The surface to be covered is a mostly helical patch on MgsR, a regulatory protein from Eubacteriales, where nonpolar side chains lie among charged ones. The binder is a 125-residue nanobody.

Target sequence: MIFWCYEKCSTCKKAQKKLDECHIAYEWRSIVSNPPSKEELLTFLKLQKEPRKLFNTSGKKYREYGLKDKLSQMSLEEMADLLAGDGMLIKRPLLWDGQQLLVGYQETAYASLGDQ

Starting nanobody: QVQLVESGGGSVQAGGSLRLSCVASGDTSSIKAMGWFRQAPGKEREGVAALERSDGSTYYADSVKGRFTVSLDNAKNTVYLQMNSLKPEDTALYYCAAGILVEVGPRVILLADYWGQGTQVTVSA

Predicted complex (target, then binder):
């Protein structure tokens, strides 16, 4: 599994602790210095019912760019390009098993991984 | 409120040239940047070229760099796209857009607030 996270993010620390308690093997990646690729983000966006869920909507850059009012007029490729270039725009943590993506910390979903 | 109207699309053979125009009207004093996007059938829309109004800086997608030139006539509120050495892969609906430019890593992206209706460019082999 691949786990994208930001070192100073309290939600990410909580999620990582849960993975370790459940003995889940994962590769840790910085969402800032090693974000998902444009191709990976395009795949992730297509998995969401609402592409906005992949965005860090509480972040400063999201607000500064006015993305709340712009996303509905962007293509998924444009969104993927934006997210790939600025990892602080990406909702964190991300947990990827190659087929399924967990966006943000979902305690029940993380606990279910430990059930084998 | 801003309206964008494209013109200049058409059919051309590979190696040919076309010049697109986009006239902005309405409250154009609020527009900081203008540019062009394109969408081929069955593909996602992609940025092609953009221009910053304050200093005239221009930015291009790698696939068109060296072949396309974006320019602006501030007096007419008109942005142009000169397309040279056209390829069949350039066939698409071309949209004018207006908004802000943002730096995303090494790239510059136009975040559009306003869109035109599009003008068709068809390049035959």
């Amino acid at each position: 599994m691949i786990f994208w996270c930001y070192e100073k993010c309290s939600t990410c620390k909580k999620a990582q602790k849960k993975l370790d308690e459940c003995h889940i093997a994962y590769e840790w990646r910085s969402i800032v210095s090693n974000p998902p690729s444009k191709e990976e983000l395009l795949t992730f966006l297509k998995l969401q019912k609402e592409p906005r869920k992949l965005f860090n909507t509480s972040g400063k850059k999201y607000r500064e760019y006015g993305l709340k009012d712009k996303l509905s007029q962007m293509s998924l490729e444009e969104m993927a390009d934006l997210l790939a270039g600025d990892g602080m725009l990406i909702k964190r943590p991300l947990l990827w098993d190659g087929q399924q993506l967990l966006v943000g910390y979902q305690e029940t979903a993380y606990a279910s991984l430990g059930d084998q | 409120q801003v309206q964008l109207v494209e013109s200049g699309g058409g059919s051309v053979q590979a190696g040919g040239s076309l010049r697109l125009s986009c006239v902005a009207s309405g409250d154009t004093s609020s527009i900081k940047a203008m540019g062009w996007f394109r969408q081929a059938p069955g593909k996602e829309r992609e940025g092609v070229a953009a221009l910053e109004r304050s200093d005239g800086s221009t930015y291009y997608a790698d696939s068109v760099k060296g072949r396309f030139t974006v320019s602006l006539d501030n007096a007419k509120n008109t942005v142009y796209l000169q397309m040279n050495s056209l390829k069949p892969e350039d066939t698409a609906l071309y949209y004018c857009a207006a908004g802000i430019l943002v730096e995303v890593g090494p790239r510059v992206i136009l975040l559009a607030d306003y869109w035109g209706q599009g003008t068709q460019v068809t390049v035959s082999a």

Every verdict on binding comes from a modeled interface, so structures and outcomes are computed, not measured. Numbering is sequential along each chain, not an antibody scheme. Each trial changes the baseline, the best nanobody so far.

Problem 1. The starting design has no reliable pose, so its contacts are unknown. What do I109F and L111D in CDR3, the third binding loop, do?

Solution. Predicted binding is weaker. The pose stays uncertain, leaving no contacts to explain why.

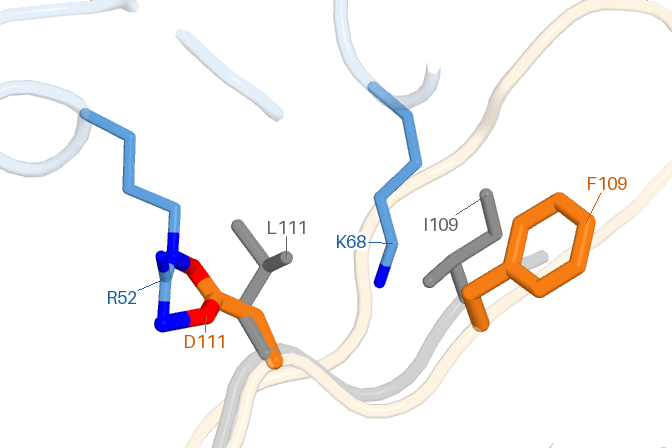
I109F and L111D near target R52 and K68, with the old binder overlaid on the new pose (old side chains gray, new orange, target blue). Each close-up shows one of several predicted models, with close polar atoms joined by dashes; only those that persist from model to model count as bonds in the text.

Problem 2. Still without known contacts, how does CDR3 take I100D with L111F?

Solution. The pair is computed to be unfavorable. No dependable pose emerges, and either change could be responsible.

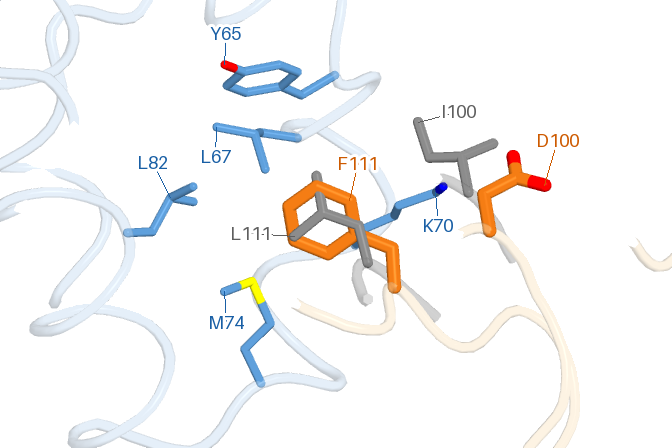
I100D and L111F with target Y65, L67, K70, M74 and L82.

Problem 3. What about a ring and an acid elsewhere in that unplaced loop, V104F and A112D?

Solution. This variant is predicted to bind more weakly, again with no trustworthy structure to interpret.

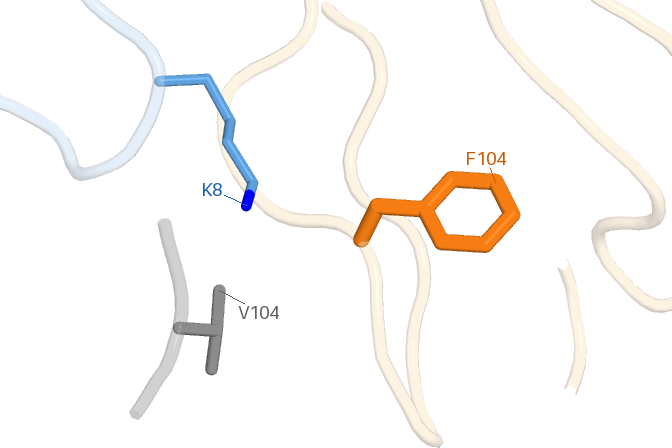
V104F near target K8, with the old binder overlaid on the new pose.

Problem 4. I100F and P106Y put aromatics at CDR3 positions whose contacts are unknown. What follows?

Solution. Predicted binding is stronger, and both changes enter the baseline. A defined pose appears, with F100 against target Y65 and Y106 making no lasting contact. Ring packing may help, though removing proline could also reshape the loop.

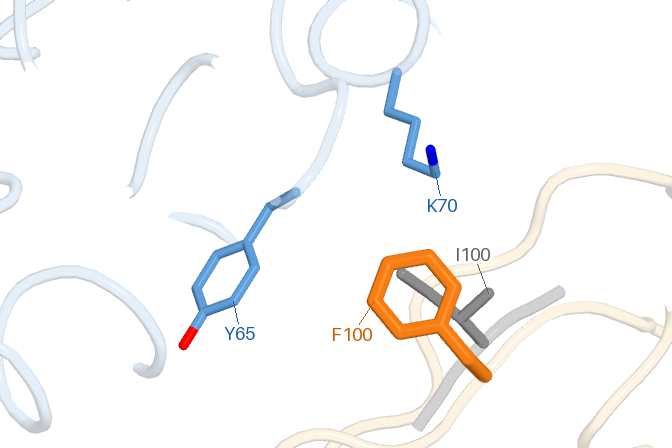
I100F with target Y65 and K70.

Problem 5. D113 in CDR3 forms a salt bridge with target K70. How does the longer acid in D113E fare?

Solution. It is predicted to be severely damaging, and the pose becomes uncertain. Since the charge is unchanged, the bridge probably depends on aspartate's shorter reach.

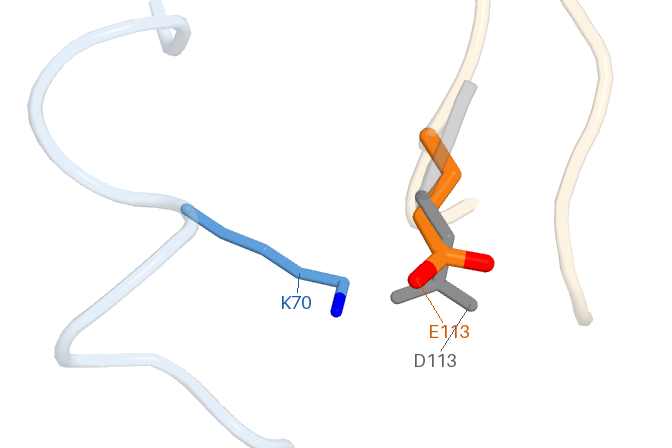
D113E with target K70.

Problem 6. In CDR3, V104 rests on target L82 and G85, while A112 grazes target K70. What do V104E and A112W do?

Solution. Predicted binding is much weaker, with no settled pose. Burying a charge against leucine could be costly, as could crowding by tryptophan.

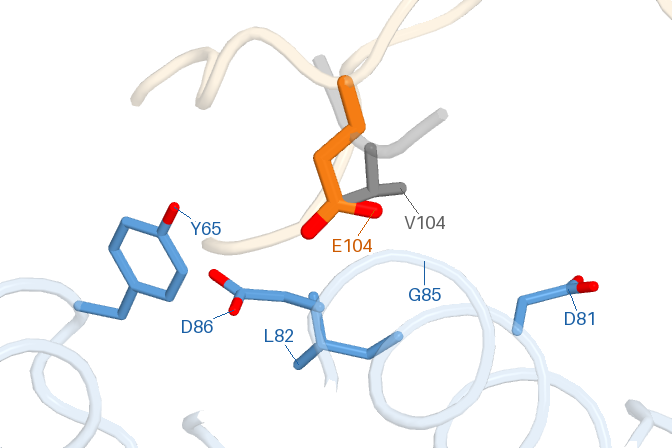
V104E overlaid on the earlier pose, with target Y65, D81, L82, G85 and D86.

Problem 7. V104M lengthens the residue on target L82 and G85, and L111E charges a leucine lying against target Y65 and K70. What results?

Solution. The pair is computed to be highly unfavorable, and the binder cannot be placed reliably. Glutamate may spoil nonpolar packing, or methionine may not fit.

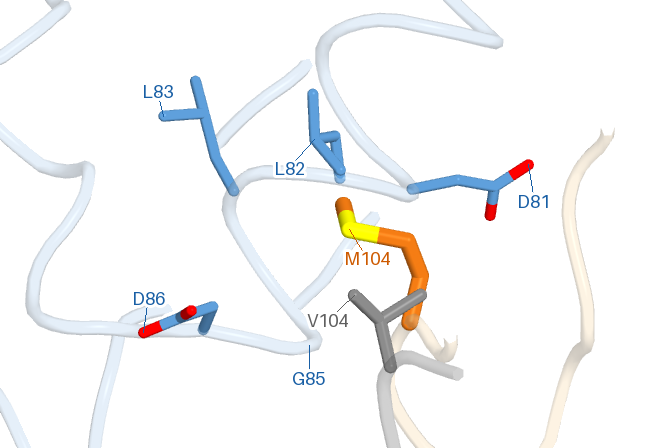
V104M overlaid on the earlier pose, with target D81, L82, L83, G85 and D86.

Problem 8. What if D113Y replaces the acid paired with target K70 by an aromatic ring?

Solution. The variant is predicted to bind far more weakly and lacks a clear pose. Tyrosine cannot form the salt bridge; alongside D113E, this suggests that both charge and size matter.

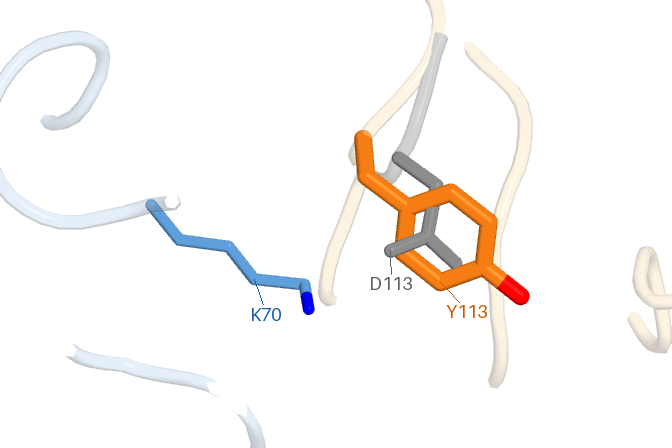
D113Y overlaid on the earlier pose, with target K70.

Problem 9. Binder F100 lies against target Y65. What is the effect of F100L, still nonpolar but ringless?

Solution. Predicted binding is weaker, and the placement turns doubtful. Leucine probably matches the tyrosine less well than a flat ring does.

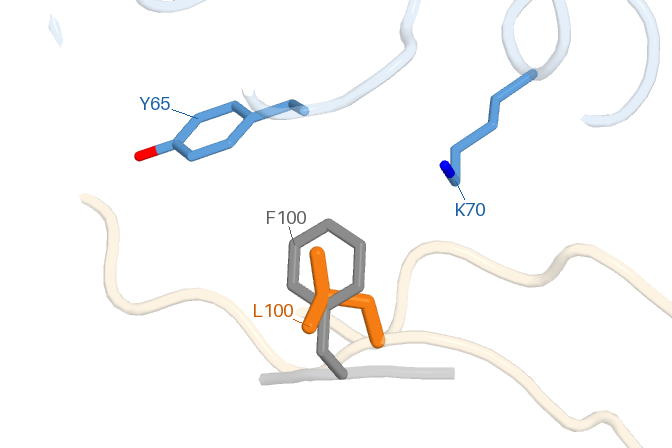
F100L with target Y65 and K70.

Problem 10. Neither T28 in CDR1 nor E52 in CDR2 touches the target consistently. What comes of T28I with E52R?

Solution. The pair is predicted to be advantageous and joins the baseline. Neither new residue makes a steady contact, so direct interactions do not explain the gain.

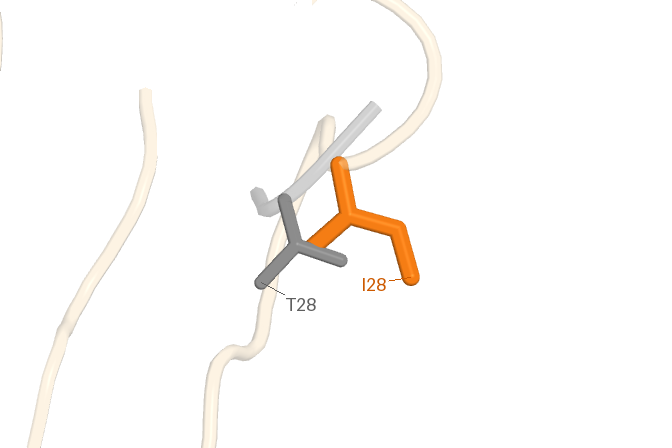
T28I, with no target residue close enough to draw.

Problem 11. Binder F100 meets target Y65, and V104 now meets target D81, L82 and G85. How do the more polar F100Y and V104N perform?

Solution. They are computed to be strongly unfavorable, and no reliable pose remains. Either polar group might shed water without finding a hydrogen-bond partner.

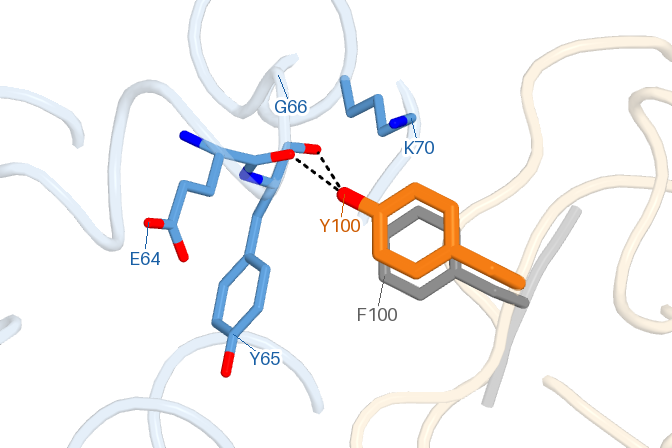
F100Y with target E64, Y65, G66 and K70.

Problem 12. F100Y, beside target Y65, now accompanies L111A, which trims a leucine touching target Y65, K70 and M74. What happens?

Solution. Predicted binding is far weaker, with an uncertain pose. Alanine may leave a gap, but the added hydroxyl could share the blame.

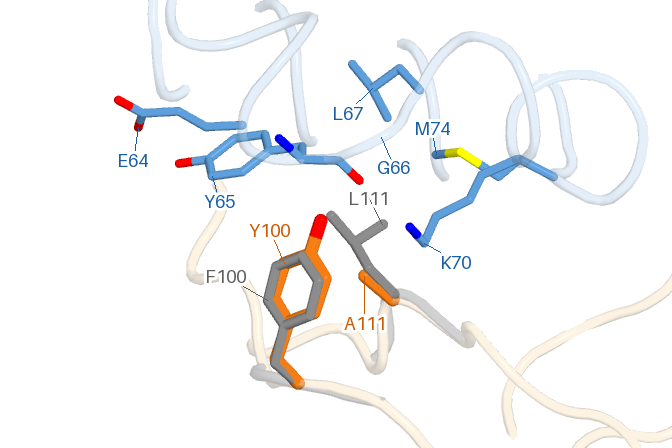
F100Y and L111A overlaid on the earlier pose, with target E64, Y65, G66, L67, K70 and M74.

Problem 13. What does L111F alone do at that contact with target Y65, K70 and M74?

Solution. It is predicted to be very damaging, and the binder loses its defined position. The space likely suits a branched leucine better than a larger, rigid ring.

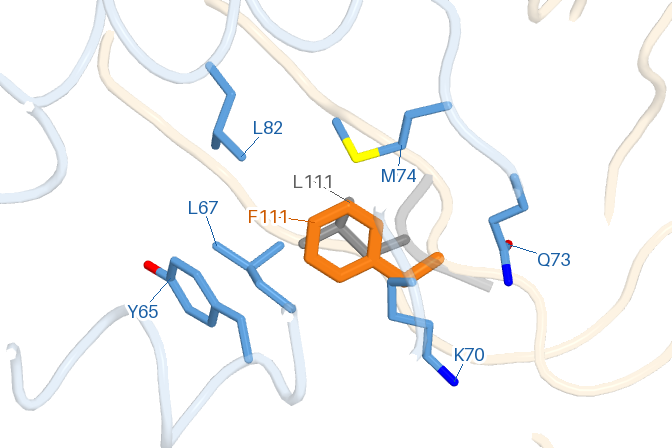
L111F with target Y65, L67, K70, Q73, M74 and L82.

Problem 14. E103 in CDR3 has no persistent target contact. Does shortening it with E103D matter?

Solution. The variant is predicted to bind more tightly and becomes the baseline. D103 has no steady partner either, but binder V102 now reaches target L82, and Y106 nestles against target D81 and hydrogen-bonds to it. The shorter acid may favor a loop shape that seats these neighbors.

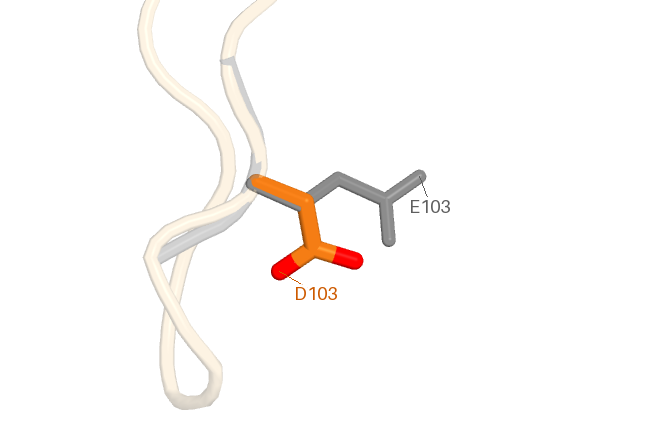
E103D, with no target residue near enough to show.

Problem 15. Binder F100 still rests on target Y65. How does F100L fare in this baseline?

Solution. It is again computed to be unfavorable. L100 only brushes target Y65 and K70, while I109 loses target D81 and L111 loses target K70. The ring seems to support packing beyond its own.

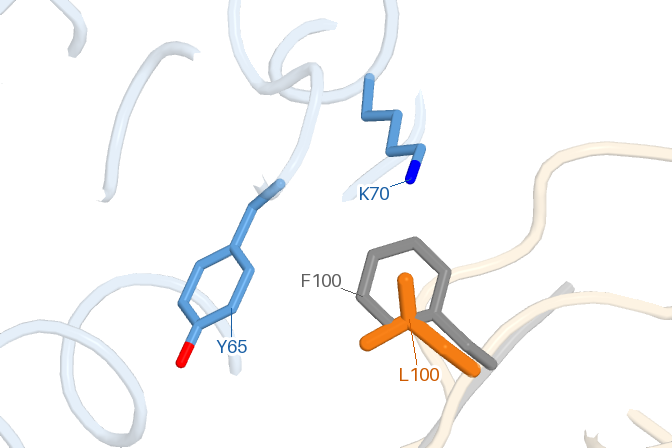
F100L beside target Y65 and K70.

Problem 16. V102 in CDR3 touches target Y65 and L82. What does the bulkier V102F bring?

Solution. Predicted binding is much weaker. F102 keeps both partners and adds target G85, but V104 loses target L82 and L111 loses target Y65. The ring probably displaces its neighbors.

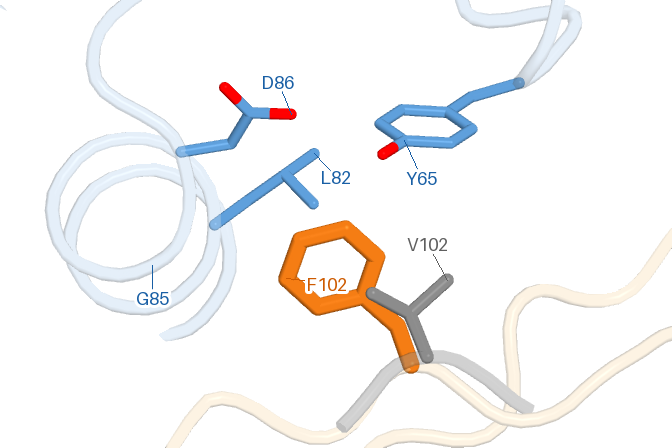
V102F with target Y65, L82, G85 and D86.

Problem 17. Binder V102 contacts target Y65 and L82, while Y106 lies against target K38 and D81, hydrogen-bonding to the latter. What follows from V102I with Y106N?

Solution. The pair is predicted to be severely damaging. I102 retains valine's partners, but N106 holds no steady contact and I109 loses target D81. Losing tyrosine is the likelier cause, though it is not isolated.

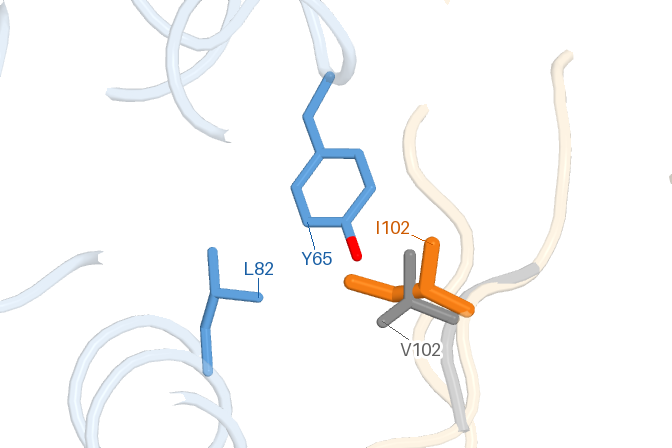
V102I with target Y65 and L82.

Problem 18. K32 in CDR1 has no stable contact, whereas Y106 engages target K38 and D81. What do K32N and Y106G do?

Solution. The variant is predicted to bind far more weakly. Neither new residue holds the target, and V102 loses target L82. Glycine removes the ring and its hydrogen bond and may loosen the loop, although K32N could contribute.

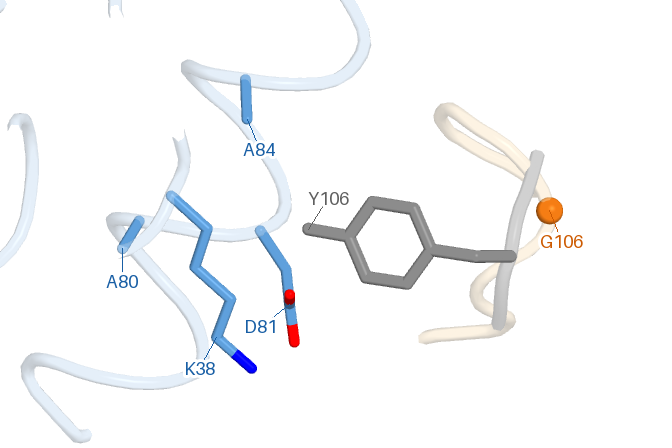
Y106G with target K38, A80, D81 and A84.

The best design comes from trial 14 and carries T28I, E52R, I100F, E103D and P106Y. Its predicted binding is far stronger than the starting design's, and its interface is modeled with moderate confidence.

Final nanobody: QVQLVESGGGSVQAGGSLRLSCVASGDISSIKAMGWFRQAPGKEREGVAALRRSDGSTYYADSVKGRFTVSLDNAKNTVYLQMNSLKPEDTALYYCAAGFLVDVGYRVILLADYWGQGTQVTVSA

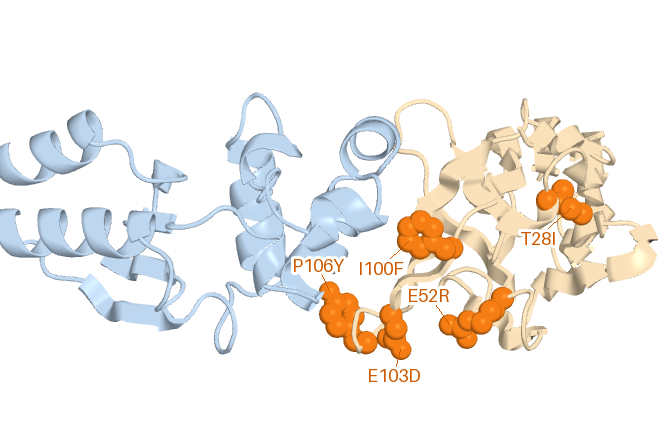
The final complex, with the target pale blue, the binder pale orange and side chains that differ from the start as orange spheres.

For this target, the predictions favor a CDR3 that lays closely fitted nonpolar side chains over target Y65, M74, L82 and G85: phenylalanine at 100, valines at 102 and 104, isoleucine at 109 and leucine at 111. Positions 104 and 109 were changed only in pairs, so their preferences are less certain.

Around that core, the models favor a short acid at 113 for target K70 and, apparently, tyrosine at 106 for target D81, helped indirectly by aspartate at 103. Binder R107 also forms a salt bridge with D81, despite lying near target K38. Framework E44 hydrogen-bonds to the backbone of target L76, and W115 to target Q73, though these two and R107 are untested.

The predictions argue against larger rings at 102 or 111, leucine at 100, and lengthening or replacing the acid at 113. Less directly, they also disfavor removing Y106 or putting polar side chains into the nonpolar core.